Scientist: The target is alkylhydroperoxidase from Corynebacterium: MSIETSKTFQAAMMAADVASRGLSTRERLIVQITASRINGCTYCIDMHTEEAEDEGIDIAPVDAREELIVRFTEMGTRLADGADDAPIDEALSVLGEEDTANLIAAVAVINAWNRVGRLAGGCSSC

The starting design is an 87-residue minibinder: EDLEGLSEEELEDAMEEAVMEEADELFEDGDYSPEELFAAFYEFVEVFSRYYDVFKKKGFIPDSDNKPFFYYHHFRLYLRKFNKKKQ

A model of the two together, with the target as the first chain:
Amino acid sequence: MSIETSKTFQAAMMAADVASRGLSTRERLIVQITASRINGCTYCIDMHTEEAEDEGIDIAPVDAREELIVRFTEMGTRLADGADDAPIDEALSVLGEEDTANLIAAVAVINAWNRVGRLAGGCSSC
Amino acid sequence: EDLEGLSEEELEDAMEEAVMEEADELFEDGDYSPEELFAAFYEFVEVFSRYYDVFKKKGFIPDSDNKPFFYYHHFRLYLRKFNKKKQ
């Protein structure tokens, strides 16, 4: 059974999504797909993988900046147990404040969509 | 109604047209207040909700449907197309 979230919540999530798009398309897709794989959101994985394919983007990290983005996303998605905050300091040093803020927003928003996808679920018996 | 006779592709096109008309009115040049952005996206959700019901009635919705992601999927597609048209 799928649960419909309220229209006001959906509109707010769409606005947050737009506000979180300060990264390049490639960097955003790296964040979106990485987080979605960790959280097991099949809808999110499929949607963002399809966009990457349409844009001709292979999201495998190709340099130290992108590897940092992956590590930051993994840490920001798992959050639990407070294991290692090193990516946060590294992001400020390597990416600067503006790009780090954009990365934070992208991580937060995709994680929210991952929760919606996993918790709302599809209803195959409806 | 007129939508009942449309193929899946024609229905997709009709929904896109309805959303793009809303986008043209709401994404004019200039800054938007948070209230204006929220109102615009609420209207997109209203369009998606109407068309979702038609898609479902006609059997175009897969068994694993996820209504919030039907909205999000199309929102993303149309935002990408709208941005390309402004180039």

How does it sit on the target?

Colleague: All the structures and outcomes here are computed predictions, not measurements. The binder uses its second and third helices. On helix 2, F38, F41, Y42, V45 and F48 lay a largely hydrophobic face along the target helix spanning K7 to V18. On helix 3, P68, F69 and Y72 meet a patch around the target's Y43, M47, W113 and V116. Salt bridges border these surfaces.

Scientist: What does V45K+D63E do to the starting design?

Colleague: Predicted binding is weaker. Binder V45 lies against the target's K7, Q10 and M14, while loop residue D63 has no steady partner. The variant cannot be placed reliably, so its contacts are unknown. A lysine near target K7 may be repelled, but the two mutations cannot be judged separately.

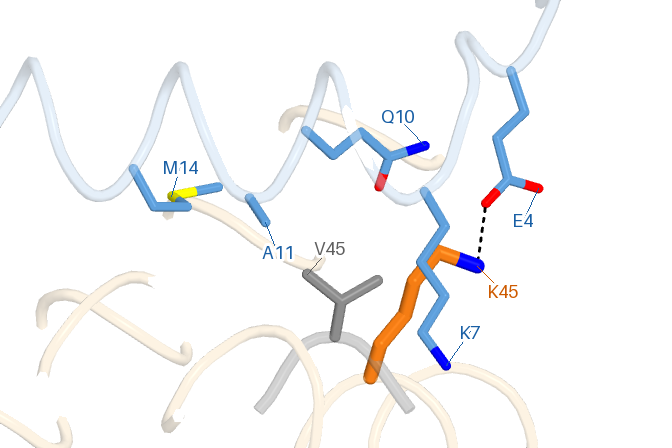
V45K is shown with target E4, K7, Q10 and M14, the old side chain in gray, the new in orange and target residues in blue. These views use one predicted model apiece and draw its polar contacts as dashes; the text counts only contacts that most of the models share.

Scientist: And D63S alone, in the binder's loop?

Colleague: It is predicted to be neutral. Neither aspartate nor serine keeps a steady contact with the target, and the shifts elsewhere make no net difference. The starting design remains the template, meaning the best design so far, on which each variant is built.

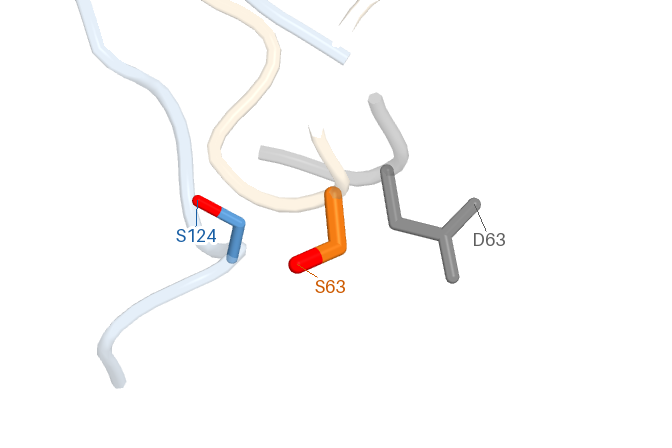
D63S is shown with target S124.

Scientist: What about Y72H, on helix 3?

Colleague: That comes out behind in the prediction. Binder Y72 hydrogen-bonds to target D17 and rests against M47, H48 and W113. Histidine is smaller and more polar, so it may fill that space poorly, though there is no dependable model of the complex to confirm it.

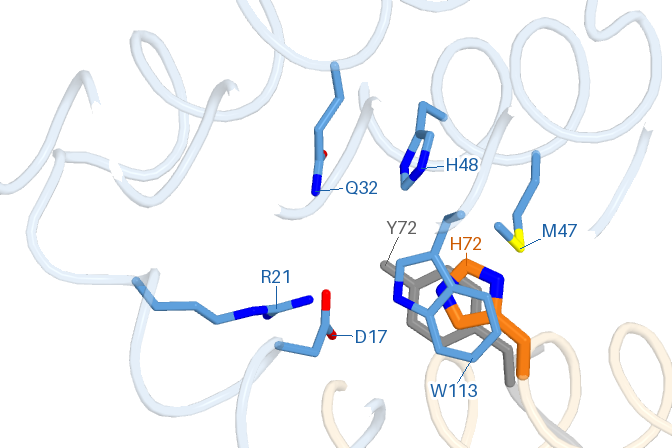
Y72H is shown among target D17, M47, H48 and W113.

Scientist: How does Y72I compare with the template?

Colleague: Predicted affinity is lower, and the binder's placement is uncertain. Isoleucine is hydrophobic but lacks tyrosine's ring, reach and hydroxyl, which suggests that hydrophobicity alone is not enough here.

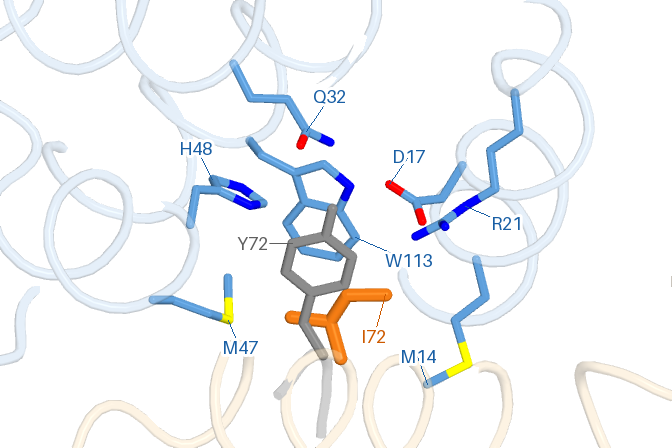
Y72I appears with target M14, D17, M47, H48 and W113.

Scientist: What happens with F75V, a turn further along?

Colleague: Predicted binding is about the same. Binder F75 touches target M14 and V18, whereas valine reaches only M14. Elsewhere, binder Y72 loses its hydrogen bond to target D17, and binder D65 gains one to target Y43. These changes may offset one another. The template keeps F75.

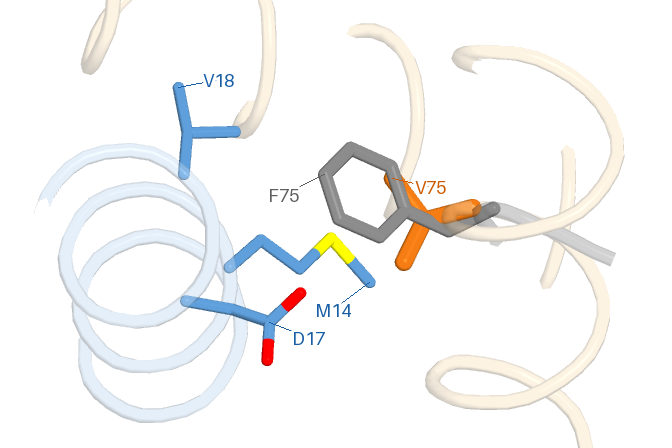
F75V is shown beside target M14, D17 and V18.

Scientist: And F38E+F48H, both on helix 2?

Colleague: The pair is predicted to be deleterious. Binder F38 covers target T8, A11 and A12, and binder F48 meets target M14. No trustworthy arrangement emerges for the variant. Charged or polar groups probably suit this mostly nonpolar surface poorly, but either mutation could be responsible.

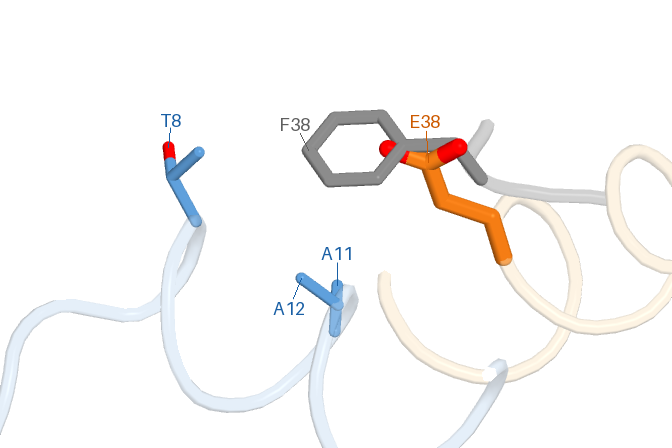
F38E is shown with target T8, A11 and A12.

Scientist: What does F69W do on helix 3?

Colleague: Predicted binding is stronger, and this becomes the template. Phenylalanine touches target C41, Y43, C44, M47, W113 and G117. Tryptophan keeps C41, Y43 and G117 and extends to R118, G122 and C123. It also hydrogen-bonds to the backbone of target W113, while its own backbone bonds to target Y43, as does binder D65. The gain could come from the larger ring or from the way this whole segment settles.

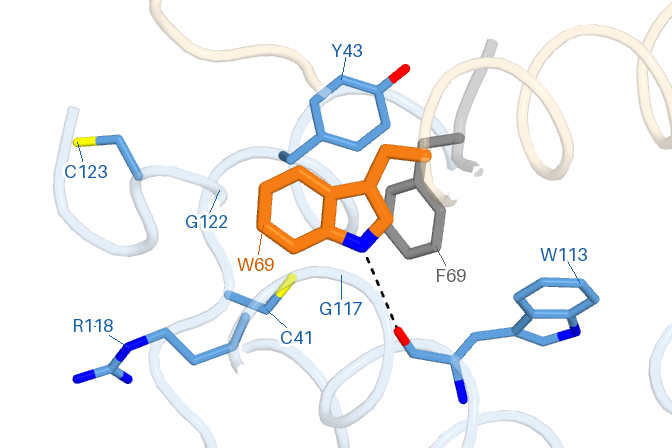
F69W appears among target C41, Y43, W113, G117, R118 and C123.

Scientist: On that template, how does P68R fare?

Colleague: It comes out far behind in the prediction. Binder P68, near the start of helix 3, nestles against target V116 and A120. With arginine, the complex is too uncertain to read. A long, charged side chain plausibly fits this small hydrophobic spot badly, and proline's backbone rigidity is lost too.

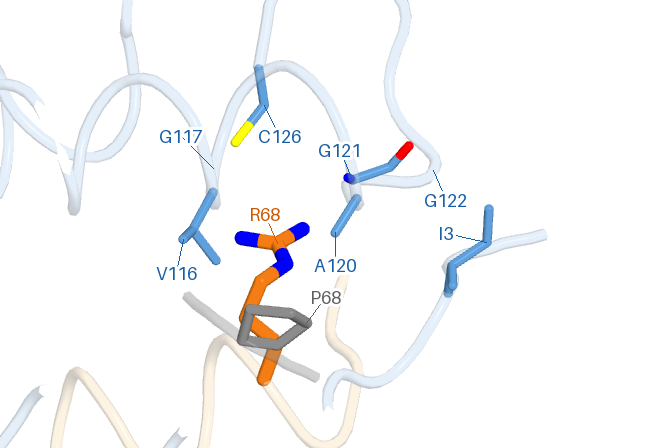
P68R is shown with target I3, V116, G117 and A120.

Scientist: What about D65N in the loop?

Colleague: Predicted affinity is essentially unchanged, so D65 stays. Aspartate both touches and hydrogen-bonds to target Y43, while asparagine only touches it. Binder Y71 meanwhile regains a hydrogen bond to target E4. The negative charge at position 65 seems dispensable.

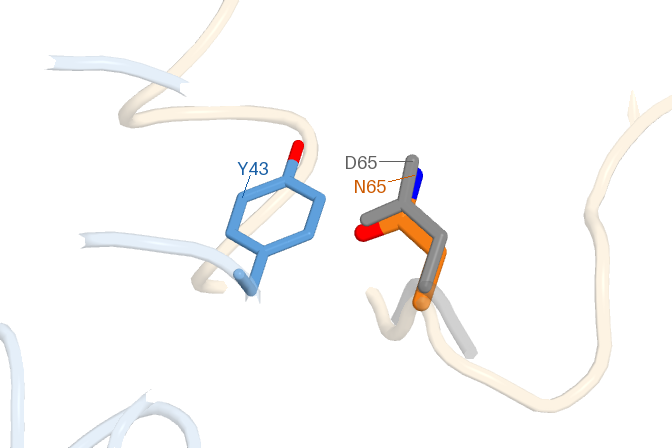
D65N is shown beside target Y43.

Scientist: What is the result of F41I+Y72A, one mutation on each helix?

Colleague: Predicted binding is much weaker. Binder F41 spans target A11, M14, A15 and V18. In this template, Y72 meets target M47, H48 and W113 and hydrogen-bonds to H48. The variant has no reliable docked position. Removing both rings probably strips away much buried surface, though each mutation's share is unknown.

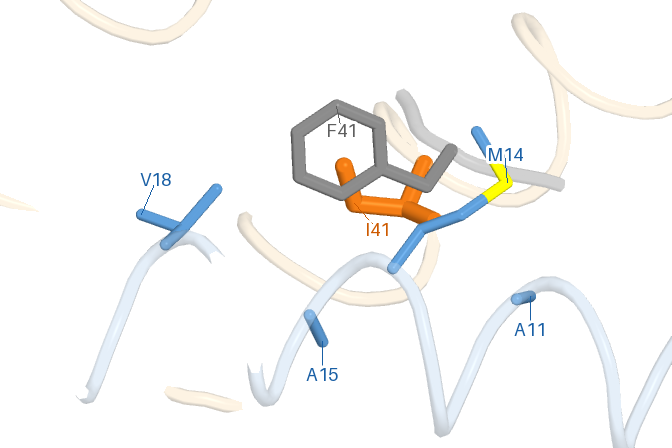
F41I appears with target A11, M14, A15 and V18.

Scientist: And Y71N, on helix 3?

Colleague: It is predicted to be strongly deleterious. Binder Y71 leans on target Q10, and the asparagine variant cannot be positioned with confidence. That modest contact does not explain so large a drop. The ring might also support the binder's own fold.

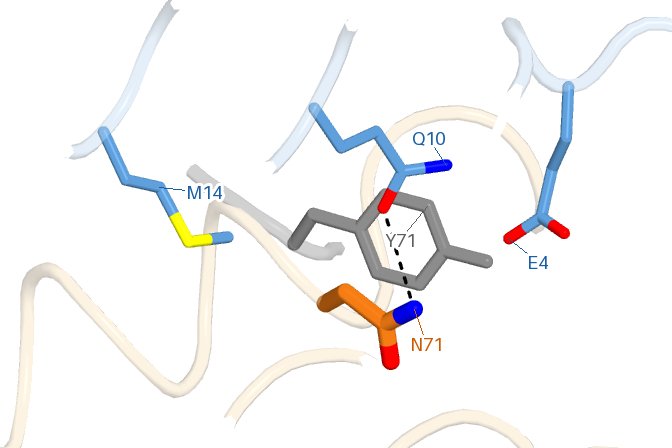
Y71N is shown with target E4, Q10 and M14.

Scientist: How does F75S turn out?

Colleague: Predicted affinity is lower. Binder F75 now lies across target M14, D17 and V18, and serine retains only M14. Valine also keeps only M14 yet is neutral on the earlier template, so the difference may be that serine offers the methionine less nonpolar surface.

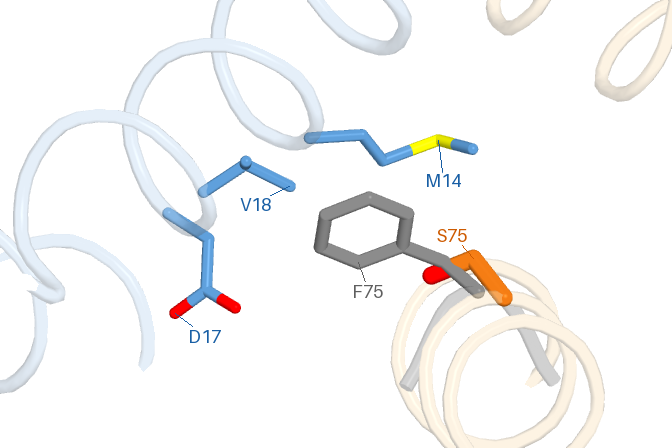
F75S appears beside target M14, D17 and V18.

Scientist: What about its neighbor, with R76N?

Colleague: That comes out ahead in the prediction. In the template, binder R76 only grazes target R21 and E51, whereas asparagine hydrogen-bonds to R21. Replacing a positive charge near another arginine with a neutral partner probably helps, even though binder W69 loses its bond to the backbone of target W113. The template now carries F69W+R76N.

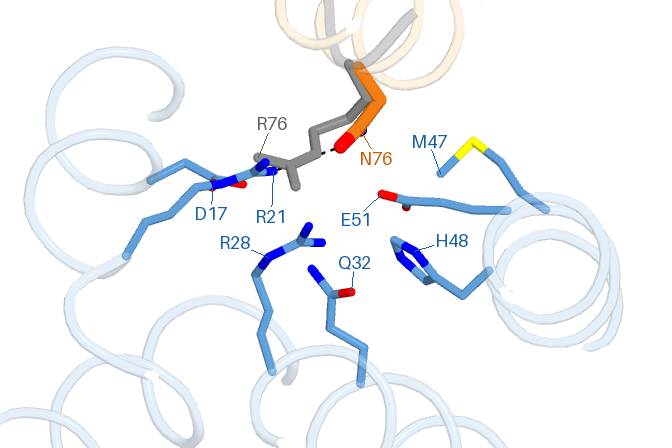
R76N is shown with target R21, M47, H48 and E51.

Scientist: What does E46S do on helix 2?

Colleague: The prediction is about level with the template. Binder E46 forms a salt bridge with target K7, and serine substitutes a hydrogen bond to the same lysine. A neutral polar partner appears sufficient, but with no gain, E46 stays.

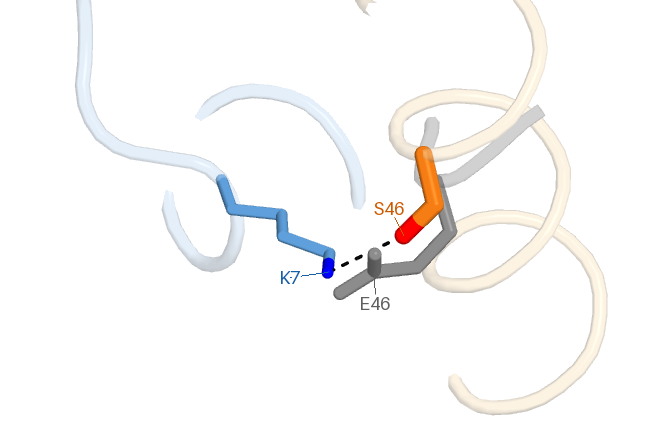
E46S is shown beside target K7.

Scientist: And W69Q?

Colleague: It is predicted to be neutral, and the template keeps W69. Glutamine gives up tryptophan's contacts with target C41 and G117 but still touches Y43 and bonds to it through the binder backbone. A large ring therefore seems unnecessary. That backbone bond, which the starting phenylalanine lacks, may matter more.

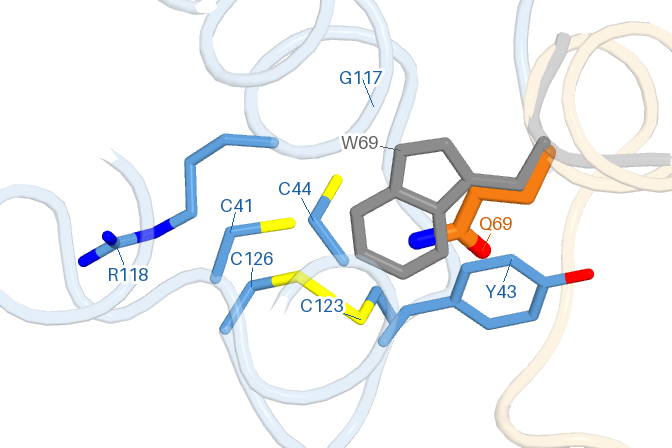
W69Q appears among target C41, Y43, C44 and G117.

Scientist: How does F75Y+R80Q fare, both on helix 3?

Colleague: Predicted binding is much stronger, and both mutations join the template. Binder Y75 keeps the ring's contacts with target M14, D17 and V18 and adds hydrogen bonds to D17 and the backbone of V18. Binder Q80 still touches target E51 but lacks arginine's salt bridges to E51, D54 and E55. Elsewhere, binder F44 reaches target M14, and binder K84 loses its salt bridge to target E55. The new hydroxyl is an attractive explanation, but no variant isolates either mutation.

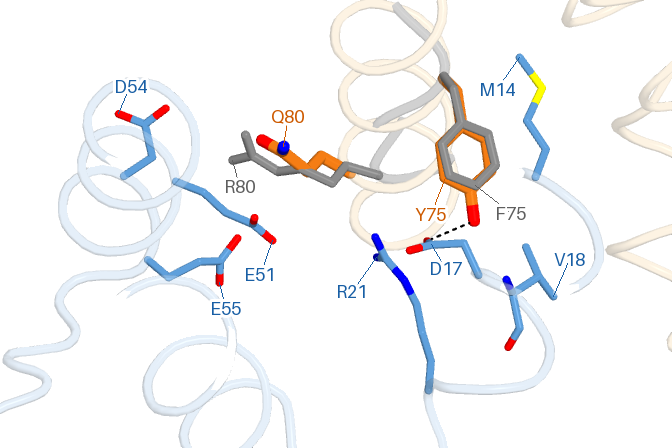
F75Y+R80Q is shown with target M14, D17, V18, E51, D54 and E55.

Scientist: What happens with V45Y on helix 2?

Colleague: Predicted affinity is far lower. Valine fits among target K7, Q10, A11 and M14. Tyrosine keeps K7 and Q10 and hydrogen-bonds to target E4, but loses A11 and M14. Binder L37, Y42 and F48 also lose contact with target A15, T8 and M14, respectively. This suggests that the bulky ring disturbs the fit along the helix, at a cost the new bond cannot repay.

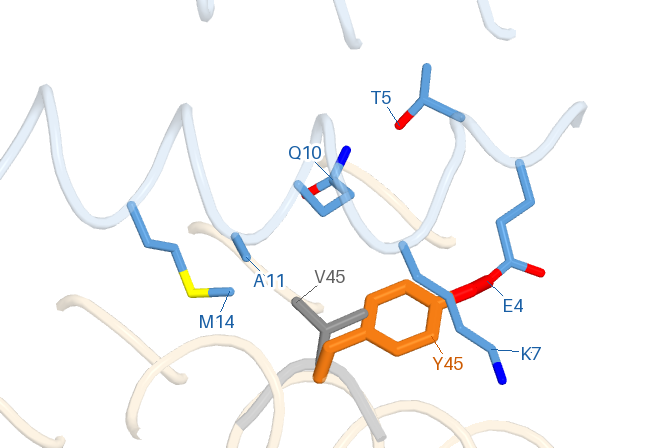
V45Y appears with target E4, K7, Q10, A11 and M14.

Scientist: And P68A?

Colleague: It falls well behind the template in the prediction. Proline sits against target V116 and A120, while alanine only brushes them, along with Q10 and G117. Binder F44 also loses target M14. Since both a small and a large replacement fare badly, proline's particular shape or rigidity is probably what counts.

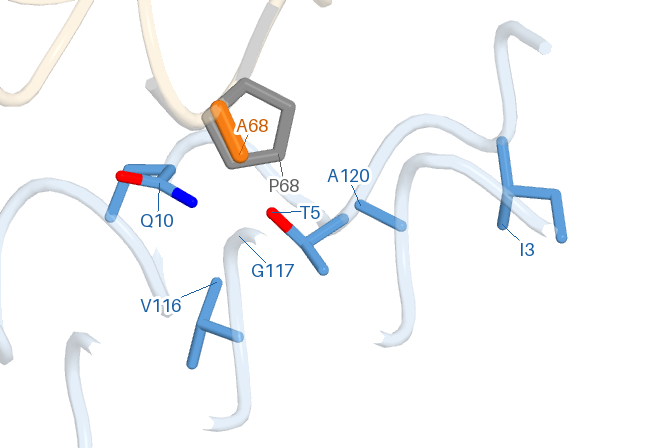
P68A is shown with target Q10, V116, G117 and A120.

Scientist: Which design is best overall?

Colleague: The one carrying F69W+F75Y+R76N+R80Q, which has a confidently modelled interface and much stronger predicted binding than the start. Its sequence is: EDLEGLSEEELEDAMEEAVMEEADELFEDGDYSPEELFAAFYEFVEVFSRYYDVFKKKGFIPDSDNKPWFYYHHYNLYLQKFNKKKQ

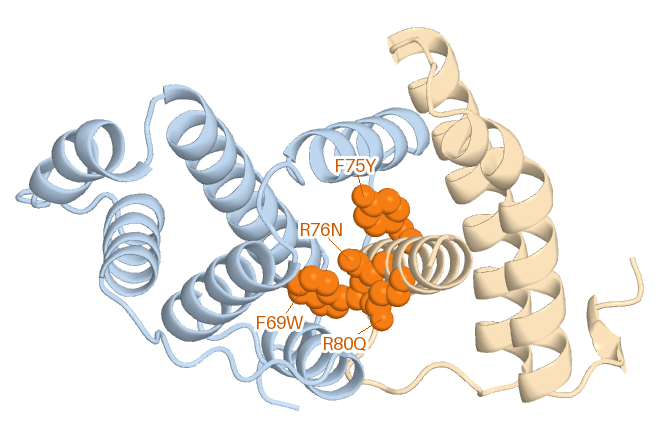
The final complex shows the target in pale blue and the binder in pale orange, with side chains that differ from the start as orange spheres.

Scientist: So what does this target want from a binder?

Colleague: The predictions favor a close-fitting hydrophobic face against target A11, M14, A15 and V18. Binder helix 2 supplies it with aromatic residues such as F38, F41 and F48 and a compact valine at 45. On helix 3, they favor proline at 68 and tyrosines at 71 and 72. At 69, tryptophan and glutamine serve about equally, each with a backbone bond to target Y43.

Further along, they favor uncharged hydrogen-bonding groups: asparagine at 76 facing target R21, and tyrosine at 75 reaching target D17 and V18, taken together with glutamine at 80. Binder positions 46, 63 and 65 tolerate small, neutral polar replacements.

The changes to avoid, according to the predictions, are replacing the binder's P68, shrinking Y71 or Y72, and putting a bulky ring at 45 or serine at 75. Charges within the hydrophobic face and a positive side chain beside target R21 are probably also best left out.